The binder covers an exposed β-strand of its target, together with the helical residues and loops beside it, a surface where leucines lie among arginines and lysines. The target is the dihydrolipoyllysine-residue acetyltransferase component of the pyruvate dehydrogenase complex from Gammaproteobacteria.

Target sequence: MLLTSTKTDITELEAFRKQQNEEAAKRKLDVKITPVVFIMKAVAAALEQMPRFNSSLSEDGQRLTLKKYINIGVAVDTPNGLVVPVFKDVNKKGIIELSRELMTISKKARDGKLTAGEMQGGCFTISSIGGLGTTHFAPIVNAPEVAILGVSKSAMEPVWNGKEFVPRLMLPISLSFDHRVIDGADGARFITIINNTLSDIRRLVM

Starting minibinder, 72 residues: EYEVTVYITVDDDDRFLIIARDDDDVAIATGKSGGDVHVRFRGRDYVFDSSKFKDNPFYNLVFFIYNYFFYQ

Computed backbone of the complex, before any changes:
Amino acid sequence: MLLTSTKTDITELEAFRKQQNEEAAKRKLDVKITPVVFIMKAVAAALEQMPRFNSSLSEDGQRLTLKKYINIGVAVDTPNGLVVPVFKDVNKKGIIELSRELMTISKKARDGKLTAGEMQGGCFTISSIGGLGTTHFAPIVNAPEVAILGVSKSAMEPVWNGKEFVPRLMLPISLSFDHRVIDGADGARFITIINNTLSDIRRLVM
Amino acid sequence: EYEVTVYITVDDDDRFLIIARDDDDVAIATGKSGGDVHVRFRGRDYVFDSSKFKDNPFYNLVFFIYNYFFYQ
Repeated sequence: MLLTSTKTDITELEAFRKQQNEEAAKRKLDVKITPVVFIMKAVAAALEQMPRFNSSLSEDGQRLTLKKYINIGVAVDTPNGLVVPVFKDVNKKGIIELSRELMTISKKARDGKLTAGEMQGGCFTISSIGGLGTTHFAPIVNAPEVAILGVSKSAMEPVWNGKEFVPRLMLPISLSFDHRVIDGADGARFITIINNTLSDIRRLVM
Repeated sequence: EYEVTVYITVDDDDRFLIIARDDDDVAIATGKSGGDVHVRFRGRDYVFDSSKFKDNPFYNLVFFIYNYFFYQ
């Protein structure tokens, strides 16, 4: 199991998200757009570019399943513990649709009403429970999947722009992966795609 | 669901058999570690230079077969 990590500048993403939430409220769409749906789209884009991350490996290493669909598990902390609902066909859904699915699934999770089907079929997992009690964390891959993205709490940080320090909203992300299937260069490339997409959301419309 | 399942078998002489299949097609790859790779797909035969598959050669070969024959 290997780990790679970076900090992503999400200052512009957060401004865009707030603007879209204001617009949704004015239009009475009854939806709340959270940062995680953008992370889901960035992961889906990276999975399309690097299909090996969308695979599953049997315990004995002799059976590898490569999935043409992109289903992403998202860990949700509930009063009854951590659950990992699976969002299907993330690459085919827009931000509003995914936001509505997240609202529905989060409510079902809190109410203890998730079905087995809603927790199956995942290709890749996003976890935000890492980093609790530490500044460094390594999320544990959800076997038989081969990789997991850990997302920590964002914070405003002073960043040098060549002339002065400016405040930027920085999001720590980390990737844990099965090094039997994925080497360190693969991991670095994958997290870079995610980083570039989240720091320039125009990449999601391409 | 669209999946490609790949079975990997390696014998004591480092000969391998890799069977990659979905609902419609099957690719069967054979060879010896360090040698050329022979693949049969849709009734046609392909030969690939083993130099493409250094560093974890069996999984890299699996992903090559997937990308070449199954991925759009």

All structures here are computed models of the two proteins together, and every outcome is a prediction drawn from them, not a measurement.

The binder's first strand and the loop before it pair with the backbone of target Q62, L64, L66 and K68, while its helix lays Y59, F63 and Y66 on the adjoining surface. Replacements are always in the binder. Each variant is built from and compared with the reference, the best design so far.

What does E1Y+F70A do to the starting design? It is predicted to bind far worse. In the reference, binder E1 has no stable partner and F70 hydrogen-bonds through its backbone to target K68. The variant cannot be placed reliably on the target, so the contacts leave the loss unexplained.

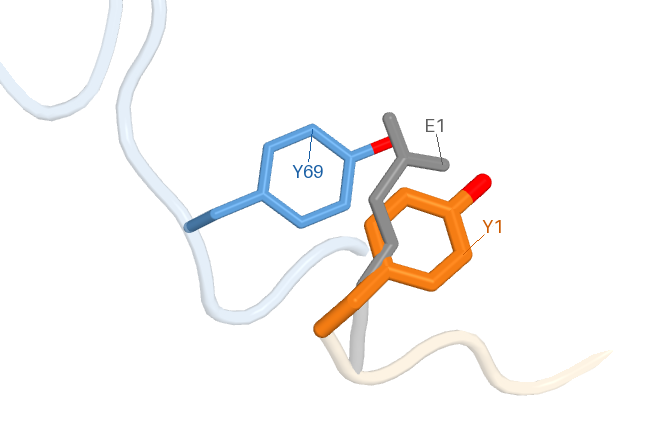
E1Y near target Y69, with the old side chain gray, the new one orange and target residues blue. Here and below, any dashes link polar atoms that lie close in one sampled model; the text counts only contacts that most of the models share.

How does V6I+N60D fare? The pair is predicted to be neutral and is not kept. Binder I6 preserves valine's backbone hydrogen bond to target L64, as suits another β-branched residue. D60 turns a hydrogen bond with target R52 into a salt bridge, with no net benefit to the variant.

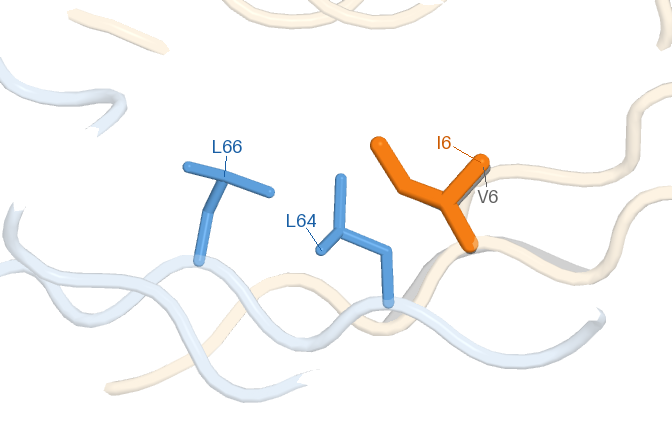
V6I beside target L64 and L66.

What follows from Y2W+V6Y? This variant underperforms badly in silico. Binder Y2 and V6 bond to the backbone of target K68 and L64, respectively, and their replacements leave no dependable model of the complex. Larger rings may disturb the strand pairing, though neither can be singled out.

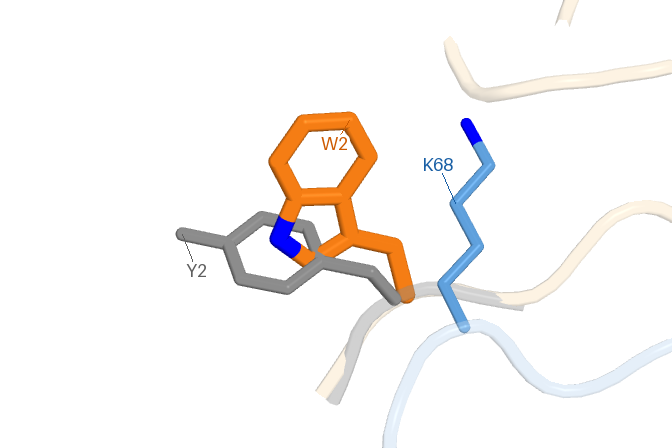
Y2W beside target K68.

And V6E alone? It is predicted to bind worse. Binder V6 pairs with target L64, whereas the glutamate variant has no well-defined placement. A charge is plausibly unwelcome beside that leucine.

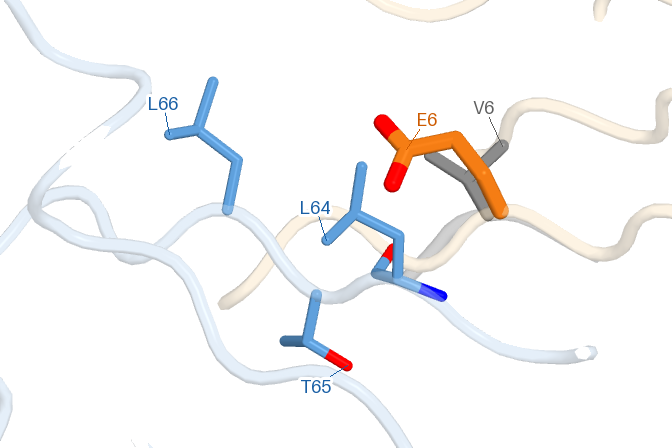
V6E with target L64, T65 and L66.

What is the effect of I8N? The replacement is predicted to be deleterious. Binder I8 both rests against target Q62 and bonds to its backbone; with asparagine, the binding arrangement becomes uncertain. Isoleucine's stronger preference for strands may help hold this end of the pairing.

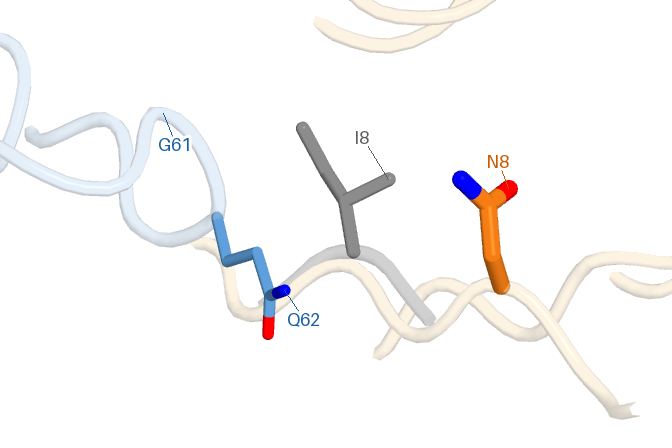
I8N, overlaid on the earlier design's pose, near target G61 and Q62.

How does E3A+F70M compare with the reference? It is predicted to be tolerated, and the reference stands. Binder E3 lies against target T65 and Y69 and hydrogen-bonds to the latter, while A3 only grazes that stretch. M70 retains the backbone bond to target K68. Neither original side chain appears essential.

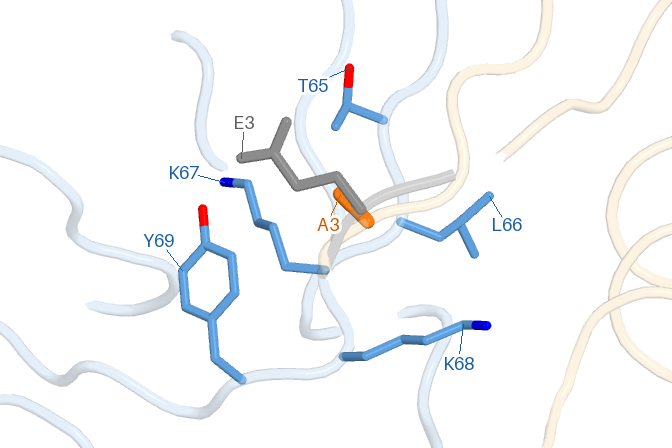
E3A along target T65 through Y69.

What happens with E3F+Y66E? Predicted binding is far worse. The reference sets binder E3 against target T65 and Y69, and binder Y66 against target P51 and L66; the variant's contacts cannot be assigned with confidence. Trading a ring for a charge on that nonpolar patch is a likely cost, although F3 may contribute.

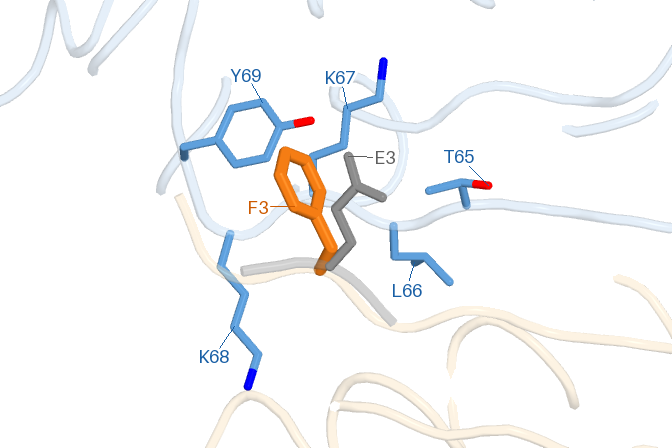
E3F, overlaid on the earlier design's pose, along target T65 through Y69.

What does Y2D do? It is predicted to bind better and becomes the reference. Binder D2 keeps the backbone bond to target K68 and adds packing against target Y69. A small acidic residue may also suit the nearby lysines, though no salt bridge is seen.

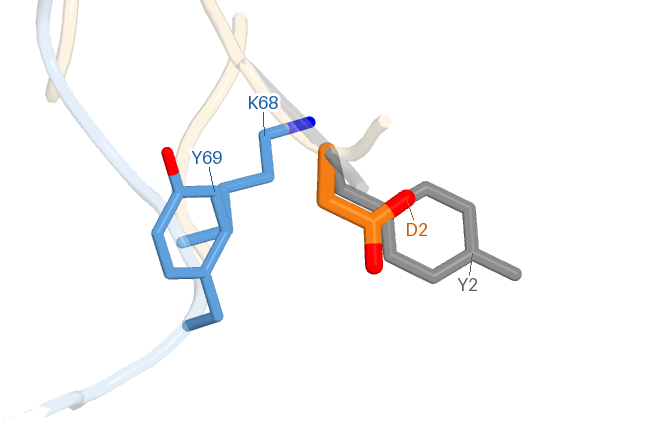
Y2D with target K68 and Y69.

How does Y66R fare? It is predicted to be severely damaging. Binder Y66 covers target P51 and L66, and with arginine the model settles on no trustworthy arrangement. This single replacement shows that the position matters, probably because a flexible, charged chain cannot stand in for a ring on nonpolar surface.

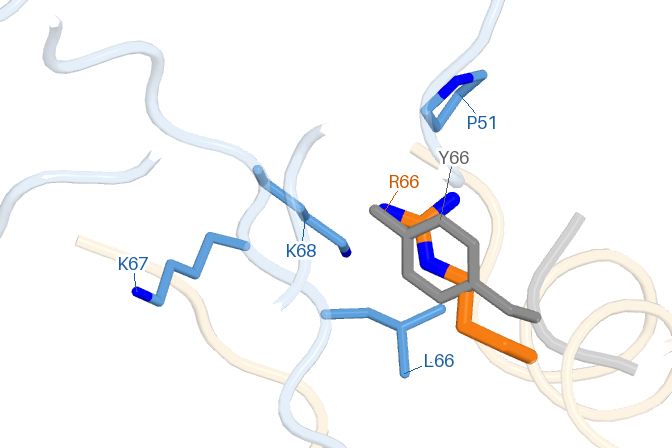
Y66R among target P51, L66, K67 and K68.

What comes of N60Y+F63L? The pair underperforms by a wide margin in silico. Binder Y60 loses asparagine's hydrogen bond to target R52. Where F63 nestles among target R52, L64, L66 and V181, leucine merely brushes R52. Binder Y59 also leaves target L57 and G61 for a bond to D183, suggesting that the two changes together unsettle the helix's fit.

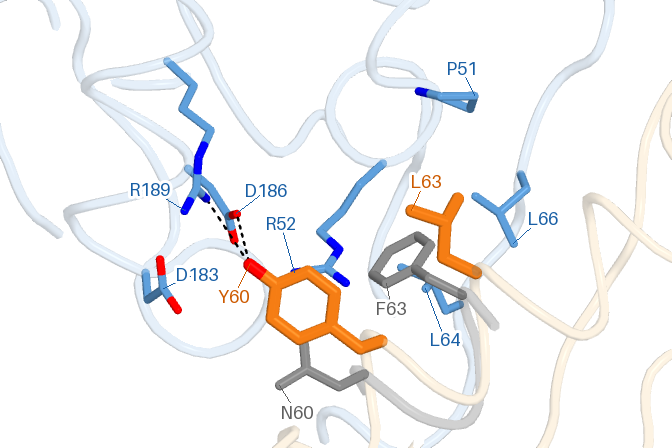
F63L and N60Y with target residues including R52, L64, L66 and D183.

What about I8Q+Y59V? It is predicted to bind worse. Binder Q8 maintains the backbone bond to target Q62. V59, however, reaches only target V181, giving up tyrosine's packing on L57 and R180 and its bond to the G61 backbone. Lost reach is a reasonable explanation, but a cost from Q8 is not excluded.

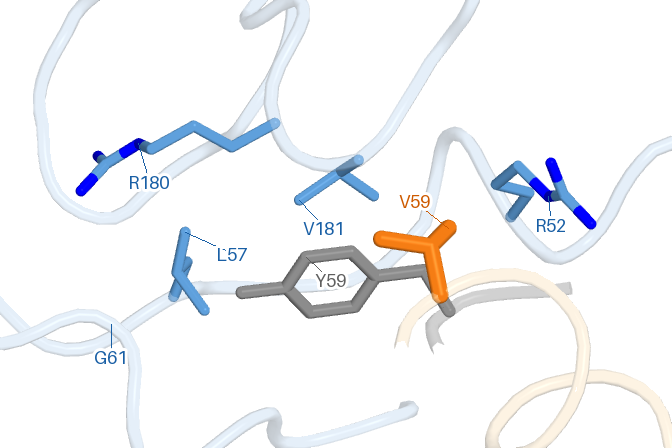
Y59V with target R52, L57, G61, R180 and V181.

How does Y59F compare? It is predicted to be neutral and is not carried forward. Binder F59 cannot hydrogen-bond to target G61, but it still contacts target L57, R180 and V181 and adds L64. In this setting, the ring seems to matter more than the hydroxyl.

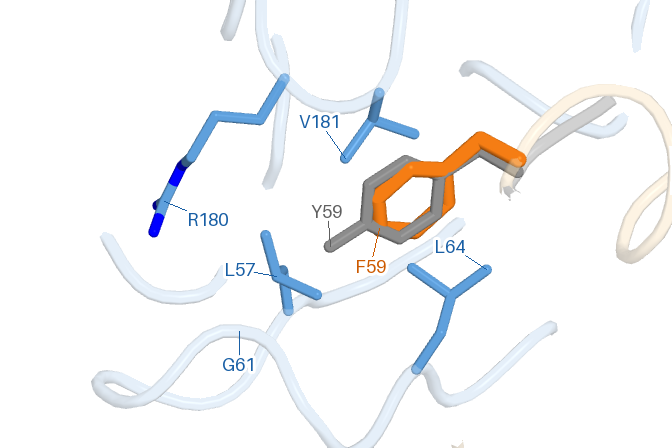
Y59F with target L57, G61, L64, R180 and V181.

What results from Y7D+N67E? The variant outperforms the reference in silico and takes its place. Binder D7 forms a salt bridge with target R63, where tyrosine only packed, and E67 sits against target P51, which asparagine scarcely reached. Either gain could be responsible, and the pair comes out ahead despite losing a bond from binder N56 to the target R180 backbone.

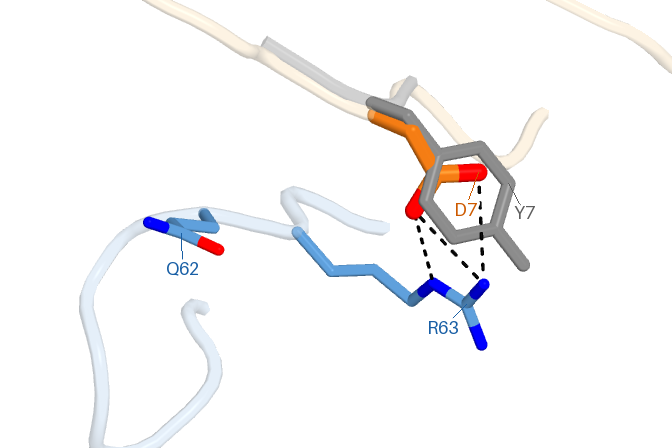
Y7D beside target Q62 and R63.

What does D55E+V62A do? It is predicted to be advantageous, and both replacements join the reference. Binder position 55 has no lasting contact before or after, and A62 touches target L64 less than valine does. Meanwhile, binder Y59 gains packing on that leucine and N56 regains its bond to target R180. The smaller alanine may let the helix settle, though its effect is not isolated.

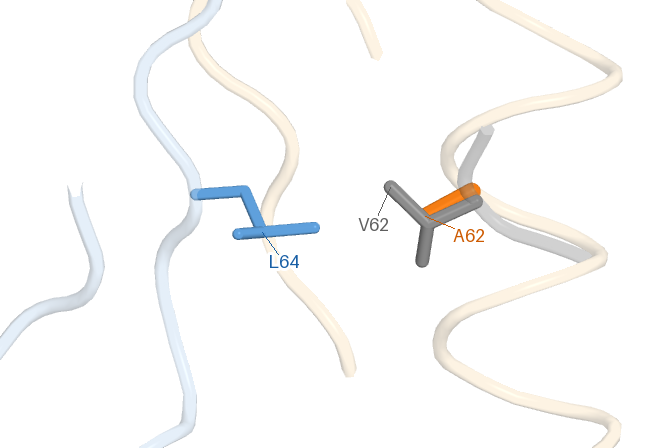
V62A beside target L64.

How does Y59F+Y71R fare? This pair is predicted to be deleterious. Binder R71 preserves tyrosine's contacts with target E48 and P51. F59 lacks both the bond to target G61 and the packing on L64, although binder N56 gains a bond to target H179. Since Y59F alone was neutral earlier, the cost may come from R71 or from the changed surroundings of position 59.

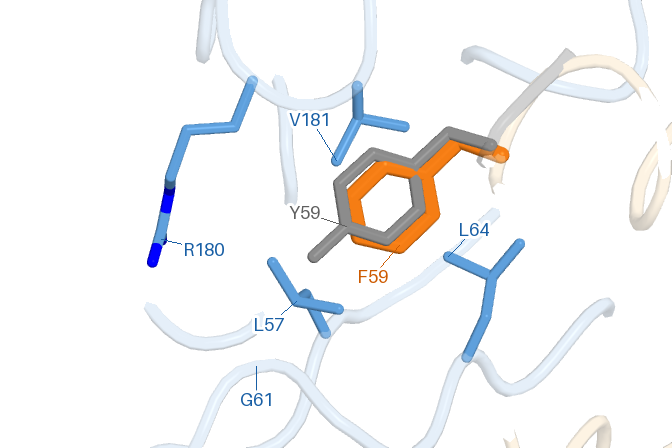
Y59F among target L57, G61, L64, R180 and V181.

What happens with V4F+F63N? It is predicted to bind far worse. Binder F4 keeps its backbone pairing with target L66 and adds side-chain contact there. N63 holds on to target R52 but abandons L64, L66 and V181, and binder Y59 also loses target L64. As with the variant containing F63L, uncovering this nonpolar patch is the likely problem, though both carry a second replacement.

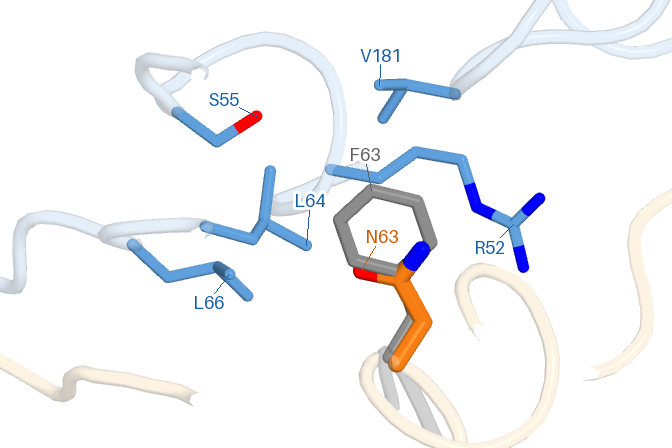
F63N with target R52, S55, L64, L66 and V181.

What is the effect of D36L? It is predicted to be neutral, leaving the reference unchanged. Neither residue at this binder loop position engages the target steadily. New contacts appear elsewhere, from binder E55 to target D183 and G184 and from binder N56 to target H179, without changing the outcome.

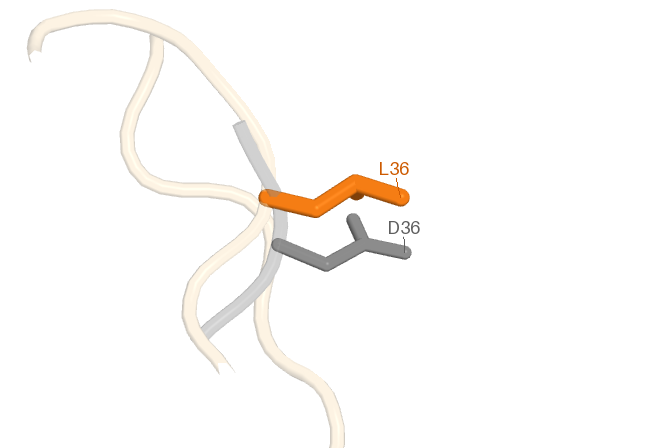
D36L, with no target residue close enough to be drawn.

What follows from V6W+Y66D? The variant underperforms heavily in silico. Binder W6 keeps the backbone bond and adds packing against target L64 and L66. D66 still touches target L66 and forms a salt bridge with K68, but both it and binder E67 lose target P51. The new contacts apparently cannot replace the tyrosine ring, in line with the other variants at position 66, though tryptophan's bulk may also hurt.

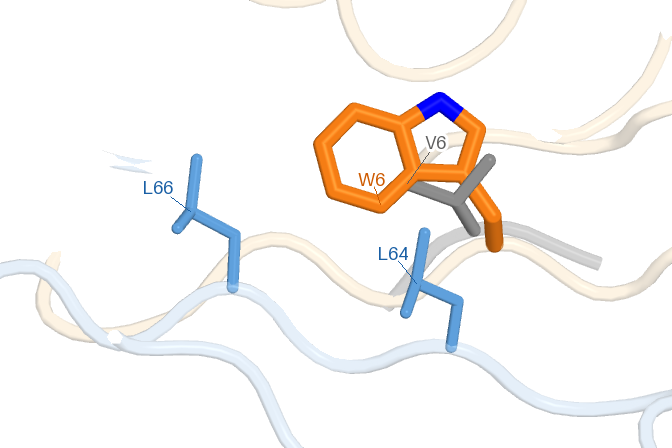
V6W beside target L64 and L66.

The best design overall carries Y2D+Y7D+D55E+V62A+N67E. It is predicted to bind far better than the start, with a confidently modelled interface.

Final sequence: EDEVTVDITVDDDDRFLIIARDDDDVAIATGKSGGDVHVRFRGRDYVFDSSKFKENPFYNLAFFIYEYFFYQ

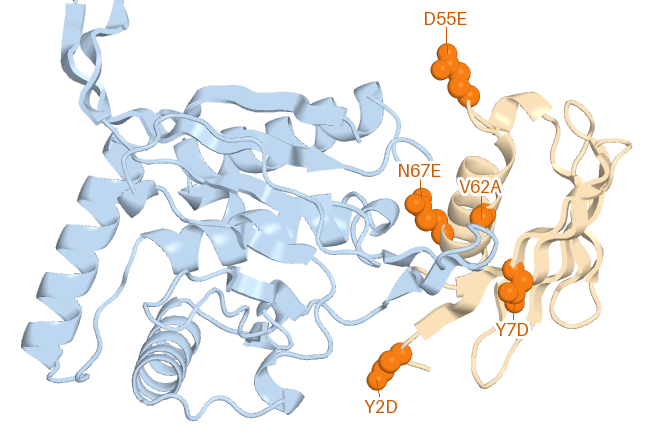
The final complex, with the target pale blue, the binder pale orange and side chains that differ from the start as orange spheres.

The predictions favor a binder that pairs with the target's exposed strand through the backbone of binder positions 2, 4, 6 and 8. The best design has β-branched residues at 4, 6 and 8, and aspartates at 2 and 7, near target K68 and R63. On the binder helix, the predictions favor aromatic rings: Y59 against target L57, L64, R180 and V181, F63 against target R52, L64, L66 and V181, and Y66 against target P51 and L66. A small residue at binder position 62 and glutamates at 55 and 67 fit this arrangement, though they, like D7, are tested only in pairs.

The changes to avoid in the binder are a charge at 6 or 66, asparagine at 8 and, on the evidence of paired replacements, large rings at 6 or smaller, nonaromatic residues at 59 and 63. Acidic side chains are expected to help at some sites along the target's basic rim, provided its nonpolar center stays covered.